How does a nanobody hold on to a helical surface where basic and acidic side chains lie beside aromatic and aliphatic ones? Charges need partners, greasy groups need cover, and any polar group that gives up water needs a hydrogen bond in return. The surface here belongs to the UPF0122 protein B5F80_07905 from Bacillota. All structures and outcomes below are computed, and none has been measured.

Target sequence: MLEDVVRKGRLLDIYGPLLTERQRRCMEMYFEMDLSLTEIGEELNISRQGAYDMLRRASRSLEEYEERLHLLARNDAAREKLDQAAALLEQGTAEQIEQAAHILKEIEL

Starting nanobody: QVQLQESGGGLVMTGGSLRLSCAVSGRTYYIDYMAWFRQAPGKEREFVSGMNWLISATYSADSVKDRFTISRDKTKNTVYLQMNSLKPEDTAVYYCAASDYFDEDTYGATGGFDYWGQGTQVTVSS

Predicted starting complex, target first:
Amino acid sequence: MLEDVVRKGRLLDIYGPLLTERQRRCMEMYFEMDLSLTEIGEELNISRQGAYDMLRRASRSLEEYEERLHLLARNDAAREKLDQAAALLEQGTAEQIEQAAHILKEIEL
Amino acid sequence: QVQLQESGGGLVMTGGSLRLSCAVSGRTYYIDYMAWFRQAPGKEREFVSGMNWLISATYSADSVKDRFTISRDKTKNTVYLQMNSLKPEDTAVYYCAASDYFDEDTYGATGGFDYWGQGTQVTVSS
Repeated sequence: MLEDVVRKGRLLDIYGPLLTERQRRCMEMYFEMDLSLTEIGEELNISRQGAYDMLRRASRSLEEYEERLHLLARNDAAREKLDQAAALLEQGTAEQIEQAAHILKEIEL
Repeated sequence: QVQLQESGGGLVMTGGSLRLSCAVSGRTYYIDYMAWFRQAPGKEREFVSGMNWLISATYSADSVKDRFTISRDKTKNTVYLQMNSLKPEDTAVYYCAASDYFDEDTYGATGGFDYWGQGTQVTVSS
């Protein structure tokens, strides 16, 4: 589930401060540290099912924040424009520099 | 709201293979668990195979575990059931189902599923 792990990590980077400390630790242990649910339960003194439930609630919270705030989507749109401008500047004709400047002015943060 | 649509059913000979697809749309982050069920004429709907959406754990009924494989394509929000070595007793309408809750003790119970597809017919001929 590499793509799920990448998305979870990106959402956690953006919205992690809005989770409870235990929810954030649980997400980090599972998705970043590759701990099993049993190992997470041992670390947090909860059952394997309890660790699953905490991951479930945290994951839903992150997606709900994104549905309301769209910060990940906005970062992706800005990165796409930054990448376009950078590619133009690497070739560096006068026309391409002007195009890059236009693209950069249109980024919405 | 989650919406499910099955496809890929059809007529196949004994020993053949078939791949069912279930397209998932809507607020898919509400899904914890997805499963395939089947219903043969005159029988009750029975669990075939299921997959936890969050942790990717899979489950299969004993009668199919060596022949059927459940999988997922996250880029298309699609769940698949690969059915190999098909037998006449596999003939049924196959249903895709989704639940917003997962319990390891009751993963095959029909009552735990809130969303169902319309079904796709699989017929295995002798």

Numbering runs sequentially along each chain and follows no antibody scheme. Residues belong to the binder unless marked as the target's. Each variant is made from, and compared with, the best design so far, called the parent.

What happens with Asn52Trp + Ile55Ser in CDR2 + Tyr101Asp in CDR3?

Prediction: The variant ranks far lower and cannot be placed reliably on the target. In the parent, Asn52 hydrogen-bonds to target Tyr52, Ile55 lies against target Tyr30 and Tyr52, and Tyr101 rests on target Arg56. Tryptophan may crowd the first site while serine leaves the aromatic rings uncovered, but the changes cannot be judged separately.

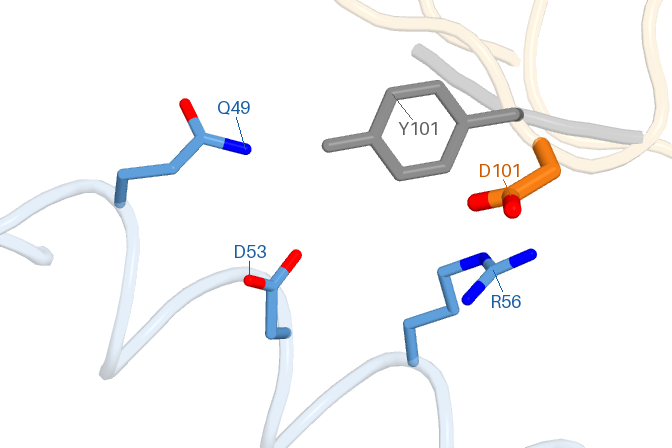
Tyr101Asp laid onto the parent's pose near target Gln49, Asp53 and Arg56, with the old side chain gray, the new one orange and target residues blue. The close-ups each come from a single predicted structure, whose polar contacts are dashed; some don't hold up in repeat predictions, and the text doesn't count them.

How does Tyr29Phe + Tyr30His in CDR1 + Tyr101His in CDR3 compare?

Prediction: The ranking is essentially unchanged, so the parent stays. Phe29 loses the hydrogen bond to target Glu67 but still lies along target Glu63, Glu64 and Glu67, suggesting that the ring matters more than the hydroxyl. His30 keeps a backbone hydrogen bond to target Arg60 and leans against that residue. His101 only grazes target Arg56, while Leu54 gains contact with target Phe31.

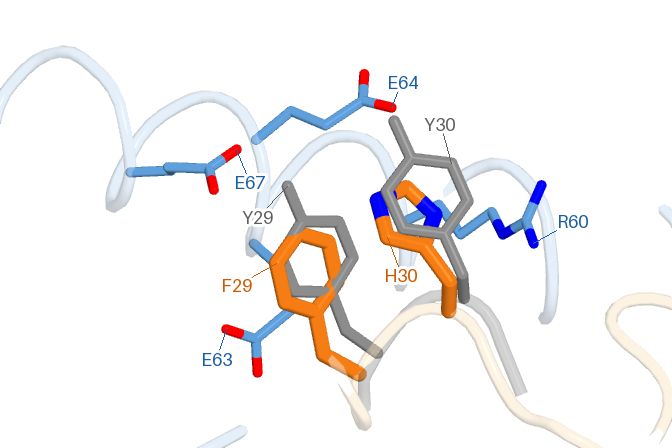
Tyr29Phe and Tyr30His with target Arg60, Glu63, Glu64 and Glu67.

What follows from Tyr29Phe + Ser56Arg + Thr58Ile, the last two in CDR2?

Prediction: This variant ranks about level with the parent, which is kept. Phe29 again preserves the ring's contacts without the hydrogen bond. Ser56 only brushes target Met1, Arg56 finds no lasting partner, and position 58 has none as either threonine or isoleucine. These CDR2 positions appear peripheral.

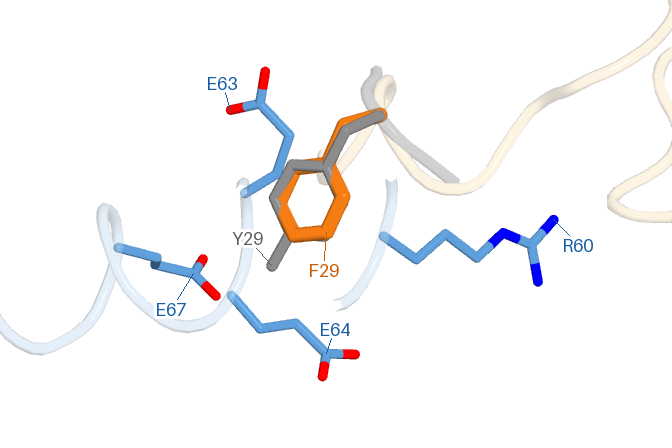
Tyr29Phe beside target Arg60, Glu63, Glu64 and Glu67.

What is the effect of Asp32Ala in CDR1 + Asn52Trp + Leu54Gln?

Prediction: The modelled interface deteriorates sharply, leaving no trustworthy pose. In the parent, Asp32 forms salt bridges with target Arg56 and Arg60 and a hydrogen bond with target Tyr52, none of which an alanine side chain can supply. Leu54 nestles against target Tyr52, Leu55 and Arg56, a setting that probably suits hydrocarbon better than an amide. With Asn52 also replaced, the blame cannot be divided.

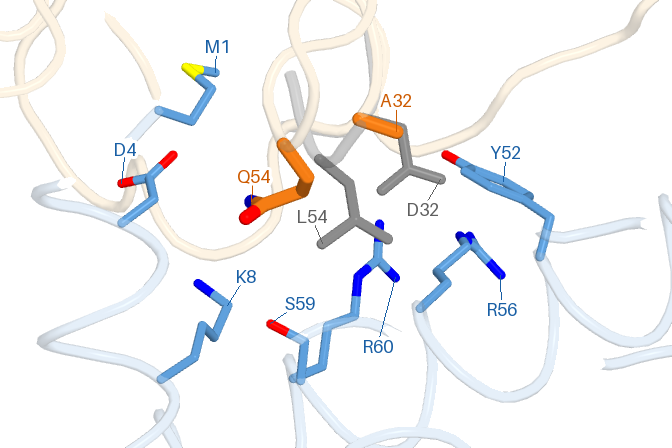
Leu54Gln and Asp32Ala laid onto the parent's pose, with target residues including Tyr52, Arg56, Ser59 and Arg60.

Where does Ser56Arg + Asp100Lys + Thr110Val, the last two in CDR3, rank?

Prediction: It ranks much the same, and the parent stands. Asp100 makes backbone hydrogen bonds to target Arg56 and Arg60, and Lys100 retains the latter. Bonding through the main chain may explain why a charge reversal is tolerated beside arginines. The new Arg56 touches target Met1, and position 110 stays out of contact.

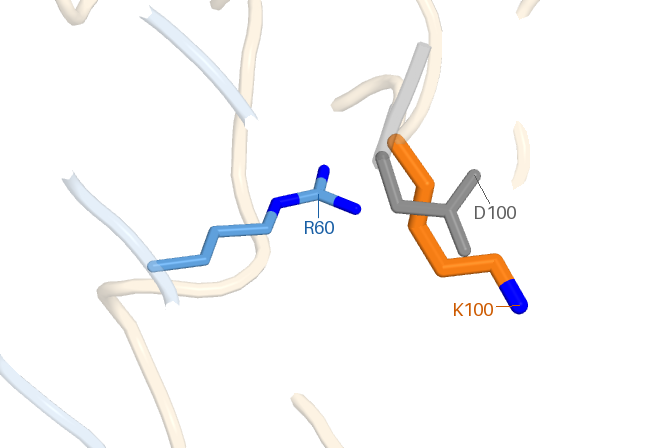
Asp100Lys next to target Arg60.

How does the design respond to Ser56Asn + Tyr101Ala + Glu104Ser?

Prediction: It ranks lower, and its placement becomes uncertain. The changes remove the ring that covers target Arg56 and the CDR3 carboxylate that pairs with target Arg48. Either loss could loosen the loop, and both seem likelier causes than replacing the peripheral Ser56.

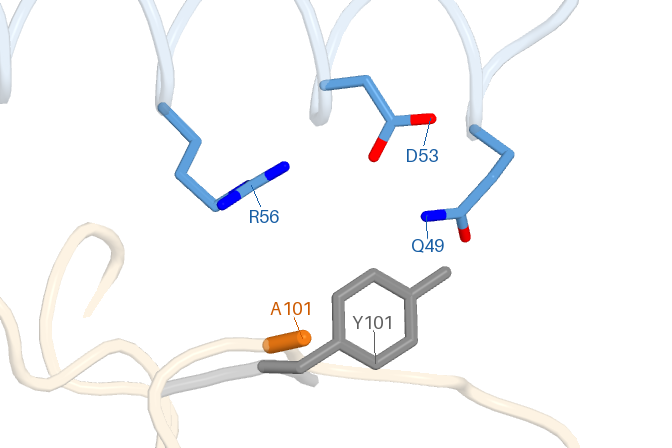
Tyr101Ala with target Gln49, Asp53 and Arg56.

What comes of Trp53Leu + Ser56Asn in CDR2 + Phe102Trp in CDR3?

Prediction: The modelled interface improves, and this variant becomes the parent. Like phenylalanine, Trp102 lies against target Tyr52, and it adds a backbone hydrogen bond to target Gln49. The larger ring may seat the loop better. Asn56 makes fuller contact with target Met1 than serine does, and Leu53 brushes target Asp4 where Trp53 has no steady partner. Any of these could contribute.

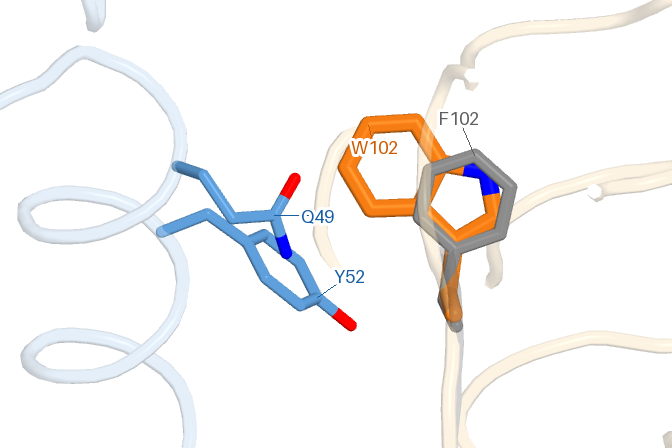
Phe102Trp beside target Gln49 and Tyr52.

How does this parent take Arg27Asp in CDR1 + Asn52Gln + Leu54Ala?

Prediction: The result ranks much lower, with no dependable binding geometry. Arg27 forms a salt bridge with target Glu67, so aspartate would set like charges together. Glutamine keeps the amide of Asn52 but extends it, perhaps too far for the bond to target Tyr52. Alanine gives up most of the nonpolar surface of Leu54.

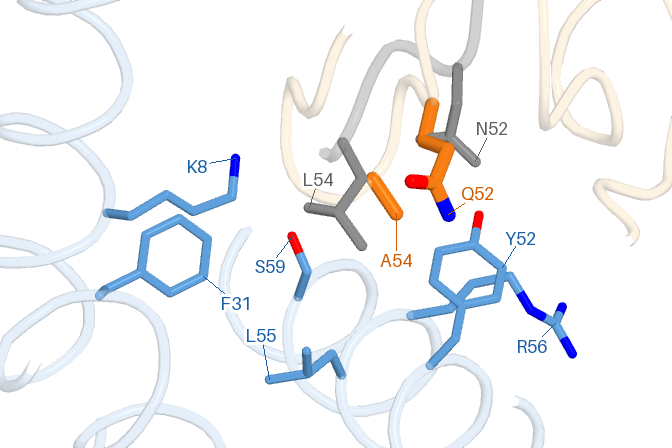
Leu54Ala and Asn52Gln with target residues including Phe31, Tyr52, Leu55 and Arg56.

What about Arg27Asp + Tyr30Val + Leu54Val?

Prediction: Again the modelled interface deteriorates severely and the pose is unresolved, this time with Asn52 intact. Besides the charge reversal, the variant removes the side chain of Tyr30, which in this parent hydrogen-bonds to target Glu64. Val54 is hydrophobic but shorter than leucine and may not reach target Leu55, though its own effect is not isolated.

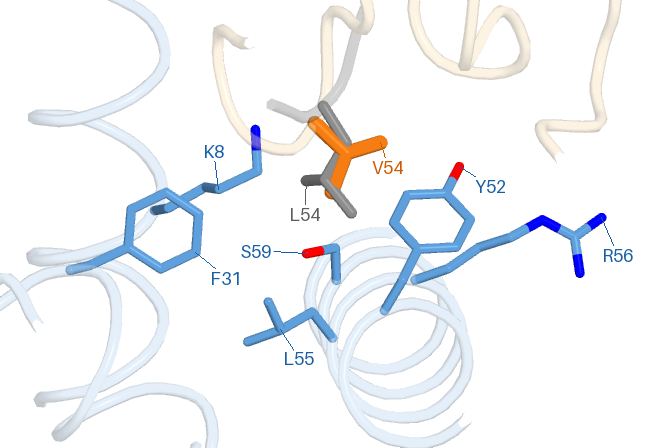
Leu54Val with target residues including Phe31, Tyr52, Leu55 and Arg56.

What does Ile55Leu + Tyr101Pro + Asp103Glu do?

Prediction: The variant ranks lower and is set aside. Leu55 keeps the contacts of isoleucine with target Tyr30, Leu37 and Tyr52, so the trouble more likely lies in CDR3. There Pro101 skims target Arg56 where tyrosine skims target Gln49, and Glu103 loses a faint contact with that glutamine. Asp100 gains salt bridges to target Arg56 and Arg60, but the backbone bonds from Asp100 to target Arg60 and from Trp102 to target Gln49 disappear. Proline may be reshaping the loop.

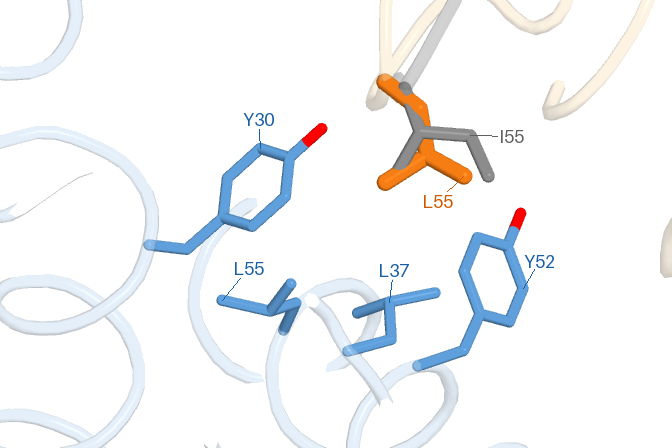
Ile55Leu among target Tyr30, Leu37, Tyr52 and Leu55.

How does Tyr29Leu + Tyr30Gln + Asn52Gly fare?

Prediction: It ranks far below the parent, and no reliable pose emerges. CDR1 gives up the rings that meet the target's Glu63, Glu64 and Glu67, while glycine has no side chain to bond with target Tyr52. The earlier tolerated changes at 29 and 30 kept flat rings, but the simultaneous loss of Asn52 prevents a clean comparison.

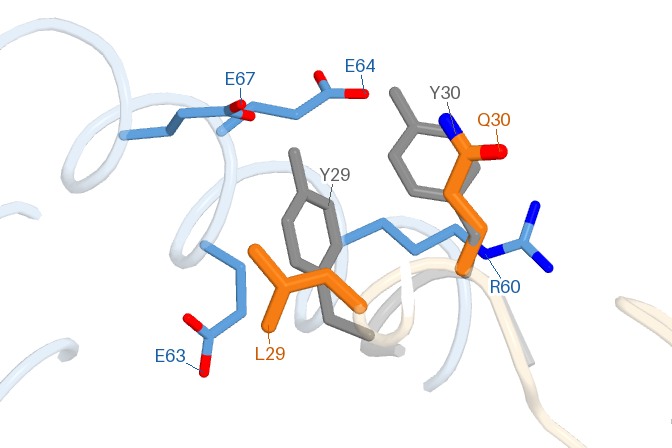
Tyr29Leu and Tyr30Gln laid onto the parent's pose near target Arg60, Glu63, Glu64 and Glu67.

What is the outcome of Tyr29Phe + Asp100Glu + Asp103Asn?

Prediction: This combination ranks higher and is carried forward. Phe29 keeps its place on the target's glutamates, again without the hydrogen bond. Glu100 preserves the backbone bonds to target Arg56 and Arg60, and Asn103 touches target Gln49 as lightly as aspartate does. Nearby, Tyr101 gains a hydrogen bond to target Asp53 and settles against target Arg56, although Asn56 leaves target Met1. Since Phe29 appears in earlier neutral variants, a subtle adjustment of CDR3 is a plausible cause.

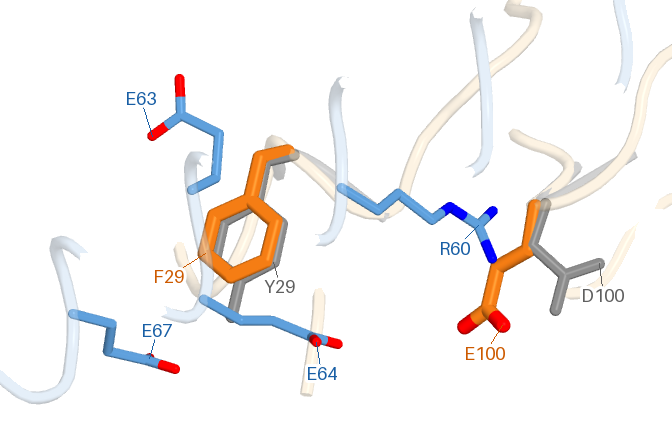
Tyr29Phe and Asp100Glu with target Arg60, Glu63, Glu64 and Glu67.

What happens on making Tyr33Met in CDR1 + Ser99Leu + Tyr101Glu in CDR3?

Prediction: The modelled interface improves, giving a new parent. Positions 33 and 99 make no steady contact before or after. Glu101 gives up tyrosine's hydrogen bond to target Asp53 and only grazes target Arg56 and Arg60. Glu100 loses its backbone bond to target Arg56, while Asp32 draws against target Tyr52. These contacts do not readily explain the gain, though an acid near the arginines or better packing within the binder might.

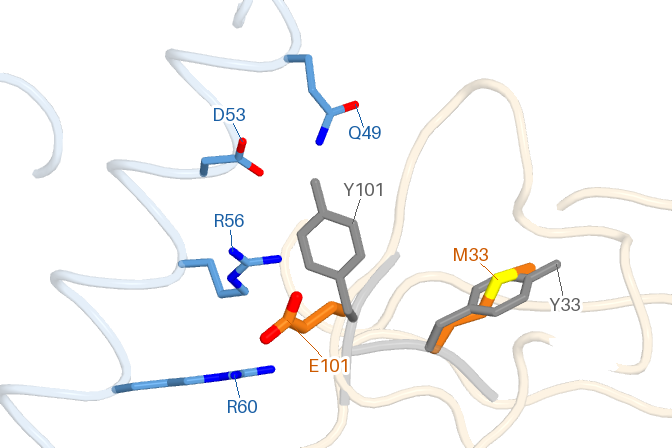
Tyr101Glu and Tyr33Met with target Gln49, Asp53, Arg56 and Arg60.

Further along CDR3, what does Gly108Tyr + Ala109Leu + Gly111Ser bring?

Prediction: The variant ranks higher and replaces the parent. None of these positions holds a contact with the target in either design, and the only gain is that Asn56 returns to target Met1. Replacing glycines may restrict the loop's motion, but the contacts leave the reason open.

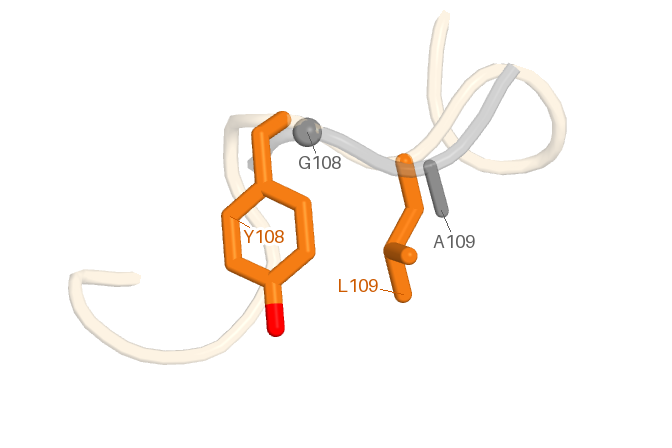
Gly108Tyr and Ala109Leu, with no target residue close enough to be drawn.

What if Glu100Asp + Trp102Phe + Asn103Asp restores the starting residues at these positions?

Prediction: The modelled interface deteriorates, so the parent is retained. Each replacement keeps its predecessor's contacts, including the backbone bond from position 102 to target Gln49, which therefore does not require tryptophan. Only the contact of Glu101 with target Arg56 is lost. The parent's trio seems to fit better as a group, for reasons the contacts hardly reveal.

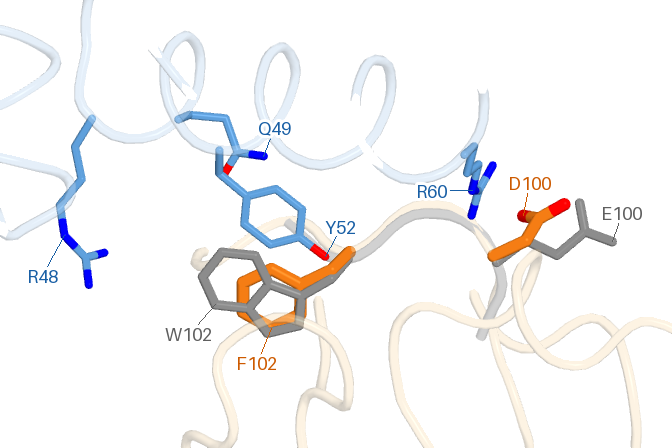
Trp102Phe and Glu100Asp with target Arg48, Gln49, Tyr52 and Arg60.

How does Phe29Ser + Glu101Tyr + Thr110Val compare?

Prediction: It ranks lower and is dropped. Ser29 makes a backbone bond to target Arg60 but abandons the glutamates. Arg27 loses its salt bridge, and Tyr30 its bonds to target Arg60 and Glu64. Tyr101 meanwhile hydrogen-bonds to target Gln49 and Asp53, and Ile55, Glu100 and Trp102 also gain contacts, with Val110 remaining clear of the target. These gains apparently cannot offset a disrupted CDR1, which suggests that the ring at 29 positions its neighbors.

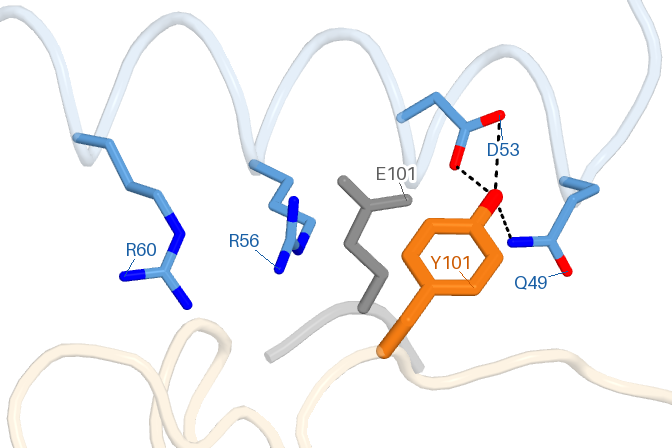
Glu101Tyr with target Gln49, Asp53, Arg56 and Arg60.

What results from Asn56Arg + Ala57Ser in CDR2 + Gly112Val in CDR3?

Prediction: The ranking hardly moves, and the parent stays. Position 56 trades contact with target Met1 for a glancing one with target Val5, and positions 57 and 112 have no steady partners either way. This edge of the site again seems permissive.

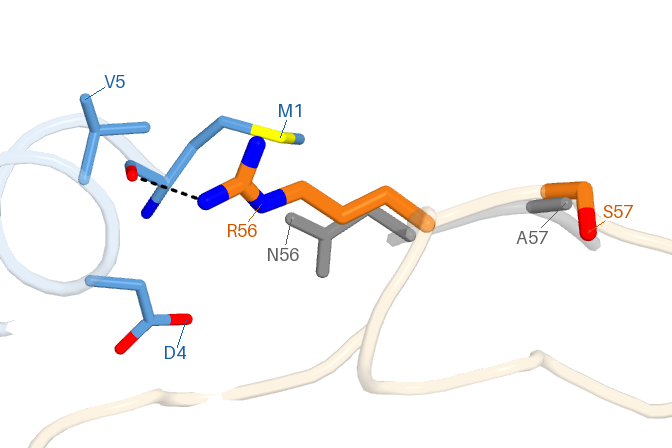
Asn56Arg and Ala57Ser near target Met1, Asp4 and Val5.

The best design overall is the variant that adds Gly108Tyr + Ala109Leu + Gly111Ser. It inherits Trp53Leu + Ser56Asn + Phe102Trp, then Tyr29Phe + Asp100Glu + Asp103Asn, then Tyr33Met + Ser99Leu + Tyr101Glu. It ranks far higher than the start, and its interface is predicted with confidence.

Final nanobody: QVQLQESGGGLVMTGGSLRLSCAVSGRTFYIDMMAWFRQAPGKEREFVSGMNLLINATYSADSVKDRFTISRDKTKNTVYLQMNSLKPEDTAVYYCAALEEWNEDTYYLTSGFDYWGQGTQVTVSS

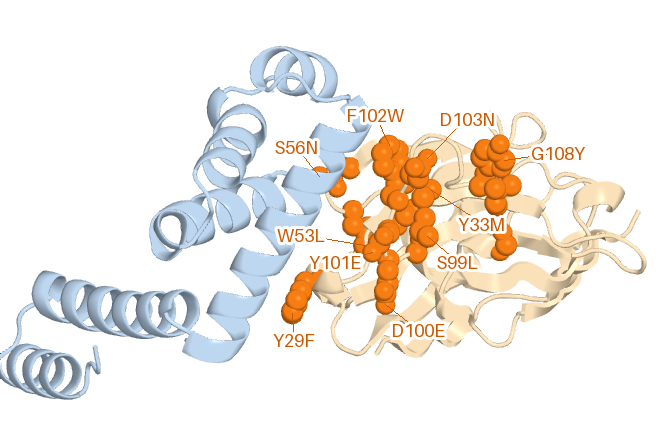
The final complex, with the target pale blue, the binder pale orange and side chains that differ from the start as orange spheres.

For this target, the predictions favor surrounding its Tyr52 with a small amide at binder position 52, aliphatic side chains at 54 and 55, and an aromatic ring at 102, where the best design has tryptophan. They favor matched charges around that center: Asp32 for target Arg56 and Arg60, Glu104 for target Arg48, Arg27 for target Glu67, and framework Arg72 and Lys74 for target Asp4. In CDR1 they favor rings at 29 and 30, with the hydroxyl at 29 dispensable. In CDR3 they favor Glu100, Glu101 and Asn103 in their final context, with the backbone free to bond to target Arg60 and Gln49. Position 56 is forgiving, and loop residues away from the target are worth varying.

The predictions disfavor variants that replace Asn52, shrink Leu54 or make it polar, remove or reverse the paired charges, strip the ring from 29, or put proline at 101. Because every change comes with others, these preferences describe combinations more securely than single residues.